# Designing a minibinder against a hydrogenase maturation protease

Target, a hydrogenase maturation protease from Chloroflexota: MCETLIIGIGNPIRGDDALGWASVEALNAHDLPPYTRTLCVQQLTMDLVEEVAAAQRVFFIDARAAEPPGALHVEHITPDTCLETHLTHFFDPRTLLAAVQALYGHHPPATLFSINTTAFAYGAPISPPVQRALPELLCRVRHALRSKTPQEAQSGH
Starting binder, a 90-residue minibinder: MRASERVFFEEANRLVRKAREFVDRHGFDYKARLYRNANGELILALEIFRDGMMLFALLLQDGKIHAAFSPRDPEESRRLLMEFLREVER

A model of the two together, with the target as the first chain:
């Protein structure tokens, strides 16, 4: 039974695309709350559907290919509401949640933590703007981990 | 077998055959998984991989194909998805 599932996404040898994995590594360097699981993947696939469906909440951590570099985003996300055959789109966290909903009839609440970057060169280290933003991203993740899950909040007096 | 399930399996088998042809031509791999959801509906999930990295995925549900491509190599992944969809649609 998993209360919080944290998924770090990206290619760890591709500059700032390492953000998700680096974040998970930093989180694992300290004690996490009980029933917290972490996972690093290069990409989202259908392999994750069962595990996401079983979690009480999910945190995704990913680089965001956008300007300005270093801008931090914390987004509560829901499934892509439209799985139309005439549209093609990214297999992203919202698409994964839509697959979970289609297959299990429900999905966990989910939050996407990301930092803007344009630096994806293979072999490059994490860029200075992203490195500067990383402590705040980790702070926001740790703060969210200490908050009650939506289910716990609903079950309060 | 229900008539709706027969139609589903005919479409699912055709998609898997197209996936096999596609991966053989490109030197890729695929995974096909059959699900039955909480409402009893059959769903086929089909994923195409290059060297262990997913390029794109499709779900067949209720006679419709829902498709998404990998954001990790988006230009090529989208191109390959569109190539596959054209072959599926004849």
């Amino acid at each position: 039974m998993c209360e919080t599932l944290i998924i770090g996404i990206g290619n760890p040898i591709r500059g700032d695309d390492a953000l998700g994995w680096a974040s998970v590594e930093a989180l694992n360097a300290h004690d996490l709350p009980p029933y917290t699981r972490t996972l690093c993947v290069q990409q989202l696939t259908m392999d994750l559907v069962e595990e996401v469906a079983a979690a009480q909440r999910v945190f995704f951590i990913d680089a965001r290919a956008a300007e300005p570099p270093g801008a931090l985003h914390v987004e509560h996300i829901t499934p892509d509401t439209c799985l139309e055959t005439h549209l093609t789109h990214f297999f992203d966290p919202r698409t994964l949640l839509a697959a979970v909903q289609a297959l299990y009839g429900h999905h966990p609440p989910a939050t996407l933590f990301s930092i803007n970057t344009t630096a994806f060169a293979y072999g490059a280290p994490i860029s200075p703007p992203v490195q500067r933003a990383l402590p705040e991203l980790l702070c926001r993740v740790r703060h969210a981990l200490r908050s009650k899950t939506p289910q716990e909040a609903q079950s309060g007096h | 077998m229900r008539a709706s399930e027969r139609v589903f399996f005919e479409e699912a088998n055709r998609l898997v055959r197209k996936a096999r042809e596609f991966v053989d031509r490109h030197g890729f791999d695929y995974k096909a998984r059959l699900y039955r959801n909480a409402n009893g509906e059959l769903i086929l999930a089909l994923e195409i991989f290059r060297d262990g990295m997913m390029l794109f995925a499709l779900l067949l549900q209720d006679g419709k194909i829902h498709a998404a491509f990998s954001p990790r190599d988006p230009e090529e992944s989208r191109r390959l998805l569109m190539e596959f969809l054209r072959e599926v649609e004849r």

## The site

The target offers a mixed surface. Acidic residues Asp17, Asp47 and Asp62 lie near greasy ones: Met46, Leu83, Ala102, Leu103 and the loop pair Phe90 and Phe91. Gln43 sits in another loop. The binder covers this with a four-stranded sheet, the loop after strand 4, and its second helix.

Structures and outcomes alike are computed, not measured: each effect comes from comparing how a structure prediction model scores the interfaces of two designs. Whether any of these proteins really binds is unknown.

## The sheet face, strands 2 to 4

Trial 1 makes the substitution Met53→Leu. Met53, on strand 3, packs against the target's Gln43. Given this change, the binder will likely bind the target no differently, so the working design keeps Met53. Leu53 rests on the same Gln43, and the swap of one mid-sized nonpolar side chain for another probably explains the tie.

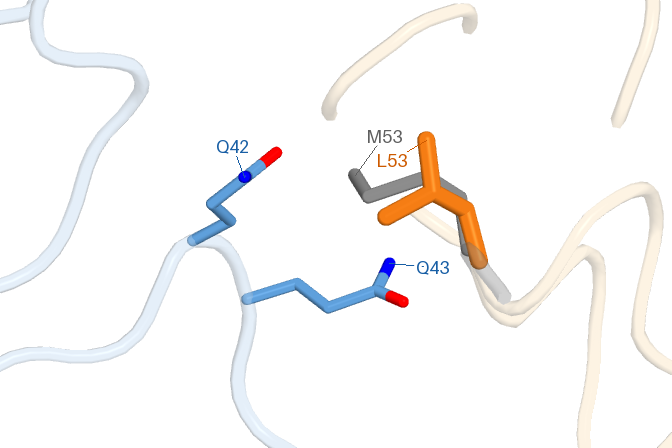
Met53→Leu beside target residues Gln42 and Gln43, with the old side chain in gray, the new one in orange and the target in blue. Only one of the repeated predictions is pictured each time, with dashes for its possible hydrogen bonds; only those that persist from model to model count as bonds in the text.

Trial 2 combines His66→Met/Ala68→Ser/Pro71→Leu. On strand 4, His66 packs on the target's Leu83 and Ala68 on His89 and Phe91; in the loop beyond, Pro71 covers Phe90. The predicted outcome for binding is a steep decline, and none of the three is kept. The model can't place the variant with confidence, so its contacts can't be read. Ser68 would set a polar group against Phe91, which may contribute, but the three effects can't be separated.

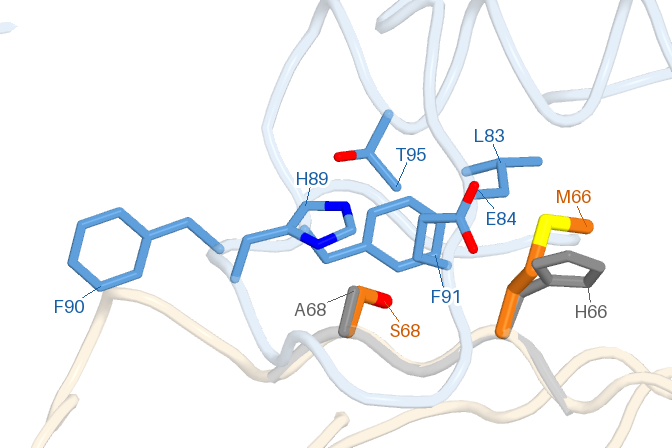
Ala68→Ser and His66→Met, the variant laid onto the earlier design's pose, near target residues Leu83, Glu84, His89, Phe90, Phe91 and Thr95.

Trial 3 combines Ile43→Val/Ala67→Asp/Pro71→Ala. Ile43, on strand 2, packs on the target's Ala102 and Leu103; Ala67 only grazes Leu87, Thr88 and His89; Pro71 covers Phe90. Should the binder carry all three, its predicted affinity for the target will fall far, and the working design is unchanged. Again no reliable placement emerges. Asp67 would bring a charge close to Leu87, a plausible burden, though the trial doesn't isolate it.

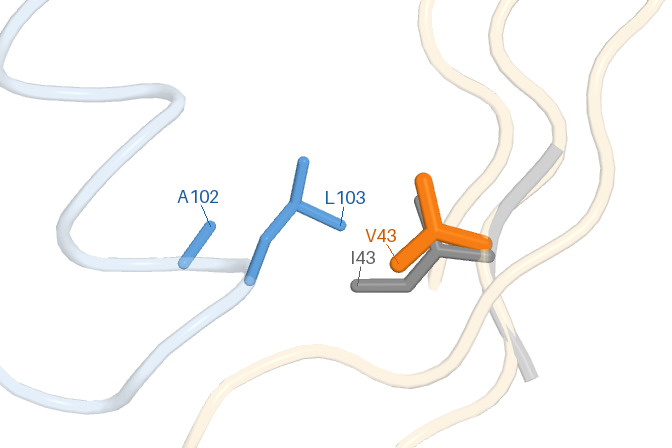
Ile43→Val, the variant laid onto the earlier design's pose, near target residues Ala102 and Leu103.

Trial 4 makes one substitution, Ala57→Val. Ala57, on strand 3, packs on the target's Phe91. Were the binder to take on Val57, the expected result would be an improvement in binding, so Val57 joins the working design. The new side chain keeps Phe91 and also reaches Met46. Its extra nonpolar bulk likely fills space that alanine leaves open.

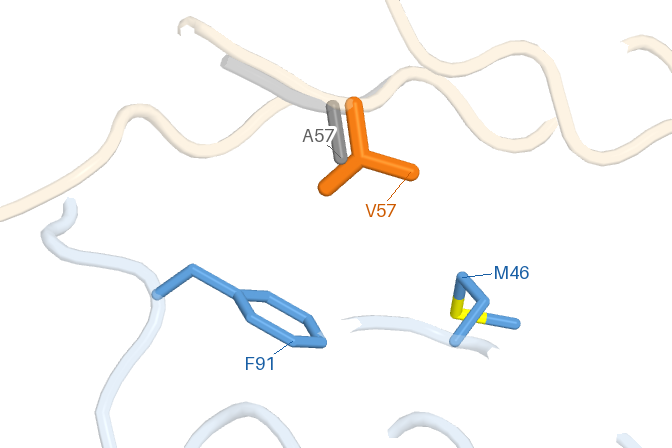
Ala57→Val near target residues Met46 and Phe91.

## Phe69, Met54 and their neighbours

Trial 5 combines Glu47→Asp/Gln61→His/Phe69→Met. The side chain of the binder's Glu47, on strand 2, hydrogen-bonds the backbone of the target's Met46 and packs on it, despite lying close to the target's like-charged Asp47. Gln61 grazes Ala102. Phe69, on strand 4, packs on Thr88, His89 and Phe90 while its backbone pairs with that of His89 and Phe91. This variant loses a great deal of predicted affinity and is dropped. Met69 keeps the backbone pairing and gains Leu87 but no longer packs on His89; the binder's new Asp47 loses the hydrogen bond to Met46, perhaps because it is shorter. The share of each change is unknown.

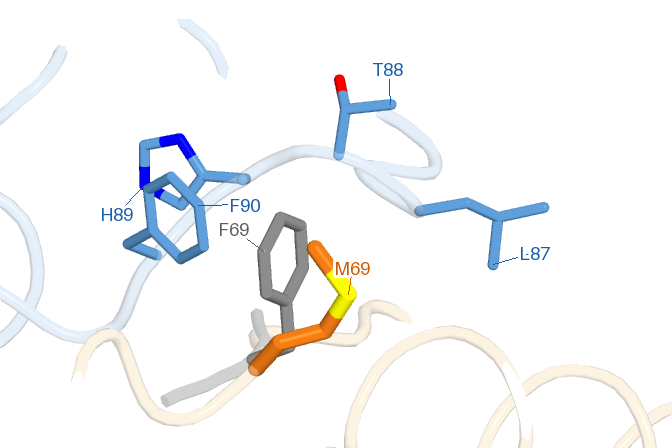
Phe69→Met near target residues Leu87, Thr88, His89 and Phe90.

Trial 6 combines Ala38→Gln/Met54→His/Arg78→Leu. Ala38, in the turn after strand 1, only grazes Leu103, Tyr104 and Gly105. Met54, on strand 3, packs on Thr45 and Phe91, and its backbone hydrogen-bonds Gln43. Arg78, on helix 2, has no steady contact. If the binder is given these three, it will likely bind the target far worse, and the working design stands. Gln38 does gain a hydrogen bond to the backbone of Tyr104, but the backbone bond at position 54 disappears. His54 still packs nearby, though its polarity may suit Phe91 less well than methionine does.

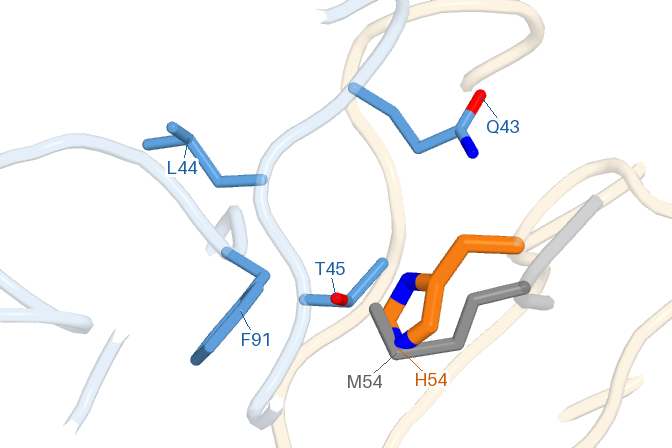
Met54→His near target residues Gln43, Leu44, Thr45 and Phe91.

Trial 7 combines Lys31→His/Met54→Ala. Lys31, on strand 1, forms a salt bridge with the target's Asp47; Met54 has the contacts just described. The outcome for binding is predicted to be a sharp decline, so both original residues stay. The variant has no dependable pose. Ala54 is too small to cover what methionine covers, which may matter here, but the loss could equally come from position 31.

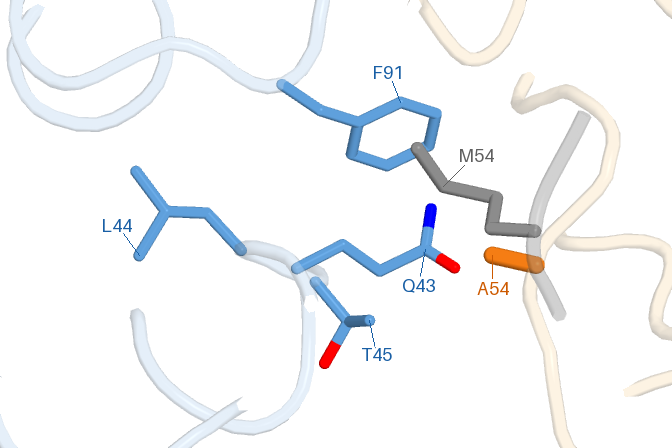
Met54→Ala near target residues Gln43, Leu44, Thr45 and Phe91.

Trial 8 combines Ile65→Phe/Phe69→Leu. Ile65, on strand 4, has no steady contact with the target, while Phe69 packs on Thr88, His89 and Phe90. Should the binder carry this pair, its affinity is predicted to fall heavily, and neither change is adopted. The new contacts are too uncertain to describe. Leu69 is nonpolar but lacks the aromatic ring, a likely loss beside His89 and Phe90, although Phe65 may also contribute.

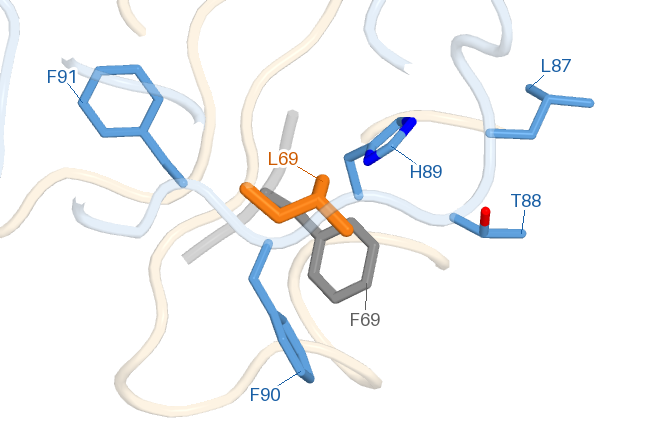
Phe69→Leu, the variant laid onto the earlier design's pose, near target residues Leu87, Thr88, His89, Phe90 and Phe91.

## Strand 3 and what surrounds it

Trial 9 combines Met1→Pro/Met53→Phe/Arg78→Glu. Met53 packs on the target's Gln43; Met1 and Arg78 make no steady contact. Were the binder to take on all three, the modelled result would be an improvement in binding, and they enter the working design together. Phe53 still packs on Gln43, Glu78 just grazes Thr88, and the binder's Arg33 now also packs on Asp47. These small shifts don't clearly explain the gain, and no single change can be credited.

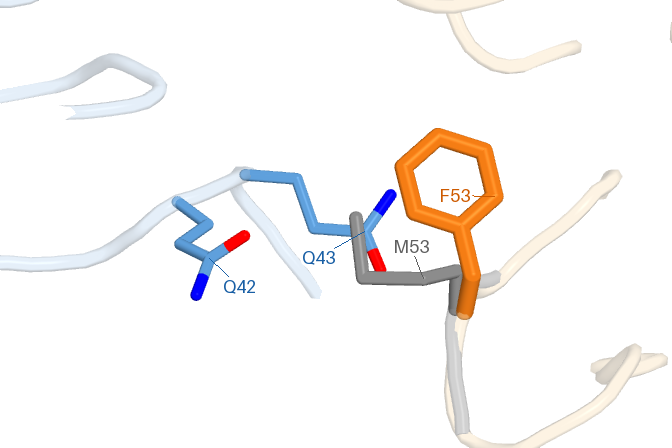
Met53→Phe near target residues Gln42 and Gln43.

Trial 10 combines Glu47→Tyr/Met54→Arg. The binder's Glu47 hydrogen-bonds the backbone of Met46, and Met54 packs on Thr45 and Phe91. The double variant loses much of its predicted affinity, so the working design keeps both residues. No trustworthy pose is available. Arg54 would place a charge where a nonpolar side chain meets Phe91, one likely problem, with the effect of Tyr47 unresolved.

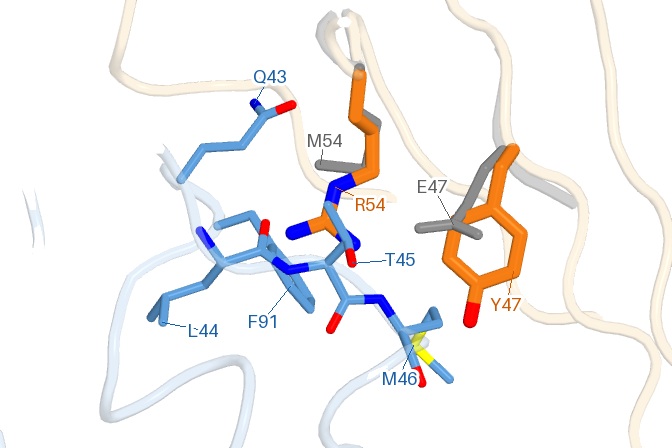
Met54→Arg and Glu47→Tyr, the variant laid onto the earlier design's pose, near target residues Gln43, Leu44, Thr45, Met46 and Phe91.

Trial 11 combines Ile65→Tyr/Ala68→Gly/Phe69→Asp. Ile65 has no steady contact, Ala68 packs on the target's Phe91, and Phe69 packs on Thr88, His89 and Phe90. If the binder is given this trio, it will likely bind the target far worse; it is set aside. The model doesn't settle on a clear arrangement. Asp69 would replace an aromatic ring with a small charged group beside Phe90, a probable though unisolated cause.

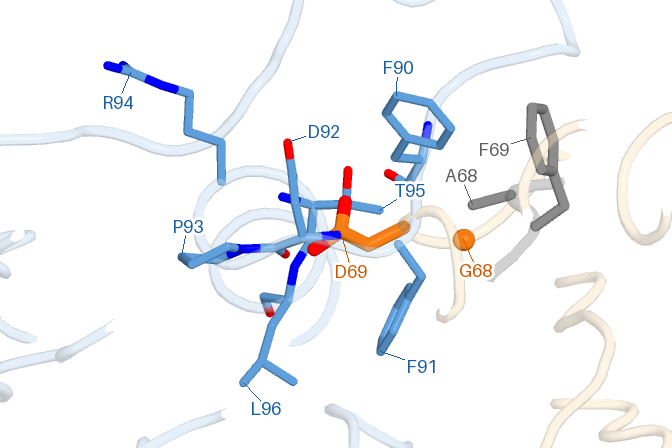
Phe69→Asp and Ala68→Gly, the variant laid onto the earlier design's pose, near target residues Phe90, Phe91, Asp92, Pro93, Arg94, Thr95 and Leu96.

Trial 12 combines Phe53→Met/Val57→Ala/Met82→Glu. Phe53 packs on the target's Gln43, Val57 on Met46 and Phe91, and Met82, on helix 2, touches nothing steadily. The outcome for binding is predicted to be a decline, and the working design keeps its residues. Met53 still packs on Gln43, but Ala57 reaches only Phe91. Losing the bulk that touches Met46 fits the result of trial 4, though the other two changes may add to the loss.

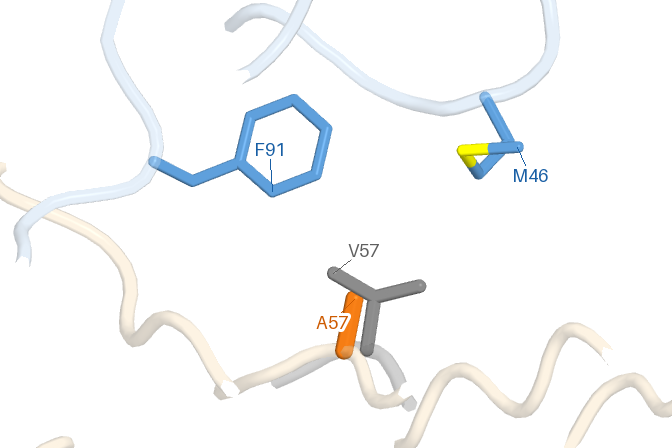
Val57→Ala near target residues Met46 and Phe91.

## Strand 1, the turn after it and the sheet centre

Trial 13 combines Arg33→Gly/Ala38→Glu/Pro71→Glu. Arg33, on strand 1, forms a salt bridge with the target's Asp47, and its side chain hydrogen-bonds the backbone of Met46. Ala38 grazes the Leu103 to Gly105 stretch, and Pro71 covers Phe90. Should the binder carry these changes, its affinity is expected to fall steeply, and all three are rejected. The pose is too uncertain to interpret. Gly33 has no charge to offer Asp47, a likely part of the loss.

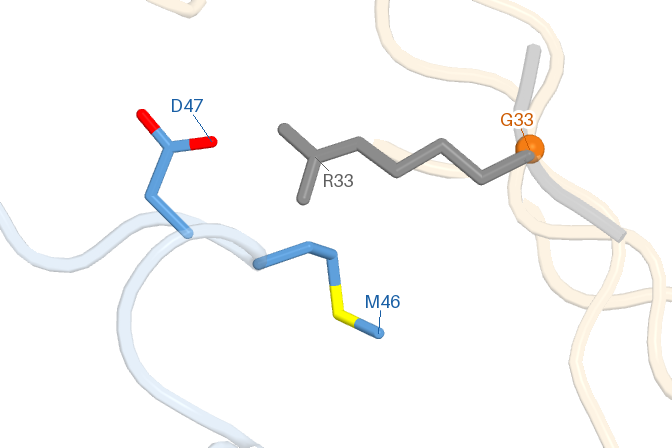
Arg33→Gly, the variant laid onto the earlier design's pose, near target residues Met46 and Asp47.

Trial 14 combines Ala38→Pro/Glu41→Thr. Ala38 grazes Leu103, Tyr104 and Gly105, while Glu41, on strand 2, has no steady contact. Were the binder to take on this pair, the predicted result would be an improvement in binding, and both changes are carried forward. Pro38 packs firmly on Tyr104 and Gly105, and Thr41 still touches nothing. Proline's larger nonpolar surface may help, but the pair isn't separated.

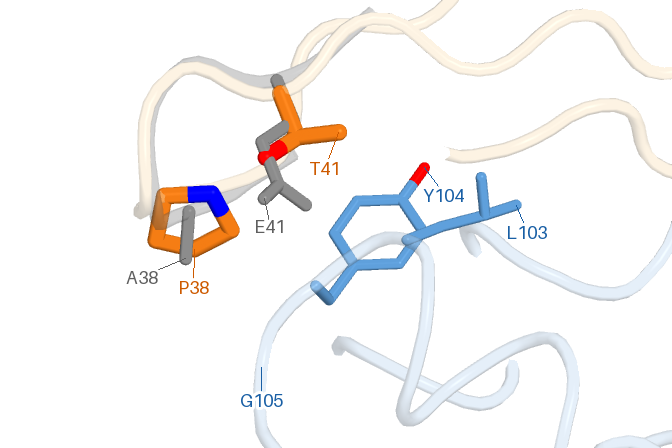
Ala38→Pro and Glu41→Thr near target residues Leu103, Tyr104 and Gly105.

Trial 15 makes the single substitution Arg33→Phe, at the residue that bridges to Asp47 and bonds to Met46. The Phe33 variant loses a great deal of predicted affinity, so Arg33 remains. Phe33 merely grazes Met46 and Asp47, and the salt bridges from the binder's Arg72 to Asp17 and Asp62 vanish as well. Phenylalanine can't replace the positive charge facing Asp47, the likeliest reason.

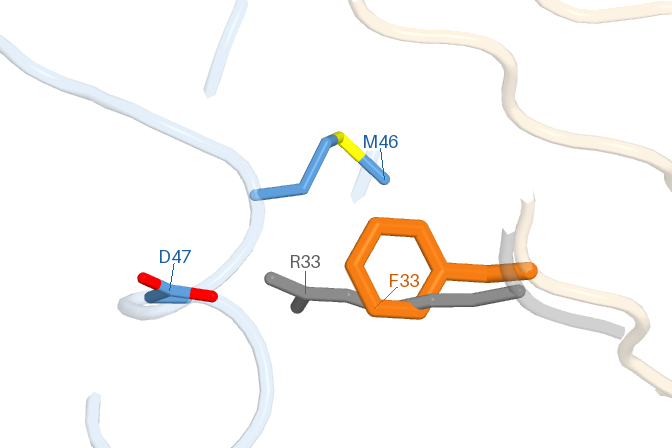
Arg33→Phe near target residues Met46 and Asp47.

Trial 16 combines Glu47→Arg/Met54→Gln/Ala68→Glu. The binder's Glu47 bonds to the backbone of Met46, Met54 packs on Thr45 and Phe91, and Ala68 also packs on Phe91. If the binder is given all three, it will likely bind the target much worse, and the working design holds. No firm pose supports a contact-level account. Gln54 and Glu68 would both put polar groups near Phe91, a plausible cost; Arg47, opposite in charge to the target's Asp47, doesn't rescue the variant.

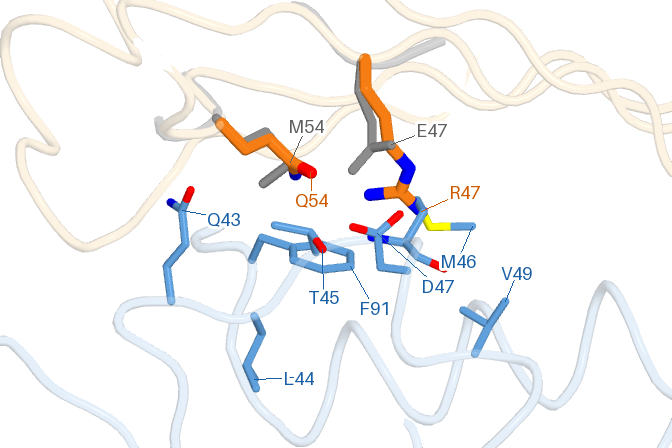
Met54→Gln and Glu47→Arg, the variant laid onto the earlier design's pose, near target residues Gln43, Leu44, Thr45, Met46, Asp47, Val49 and Phe91.

## The best design

The overall best is the working design after trial 14. It carries Met1→Pro, Ala38→Pro, Glu41→Thr, Met53→Phe, Ala57→Val and Arg78→Glu, and its predicted binding is far better than the starting design's.

Best binder: PRASERVFFEEANRLVRKAREFVDRHGFDYKARLYRNPNGTLILALEIFRDGFMLFVLLLQDGKIHAAFSPRDPEESERLLMEFLREVER

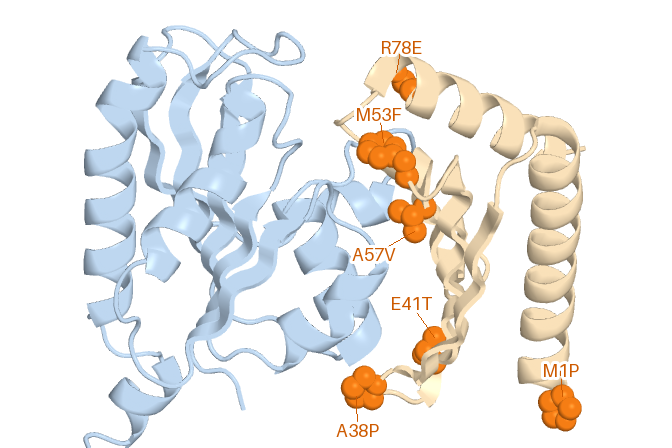
The whole final complex, with the target in pale blue, the binder in pale orange and the side chains that differ from the start as orange spheres.

## What this target wants from a binder

The predictions favor a positive charge at position 33, facing the target's Asp47; trial 15 shows this most directly, since Arg33 changes alone. Lys31 and Arg72 also pair with acidic residues, but Lys31 is tested only alongside another change and Arg72 not at all.

Around Phe91, they favor nonpolar side chains fitted to the space. Val57 is the clearest gain, as it too is tested alone. Every variant that replaces Met54 or Ala68 fares far worse, so both are best kept, though always with other changes present. The same holds for Phe69, where neither methionine, leucine nor aspartate serves, and for Pro71 over Phe90. The binder's Glu47 also seems worth keeping for its bond to Met46, despite the nearby like charge.

Position 53 tolerates leucine in place of methionine, and phenylalanine appears in a successful combination. Proline at 38 is favored on similar, shared evidence. What to avoid is losing the charge at 33 and, more tentatively, placing polar or charged groups against Phe90 and Phe91.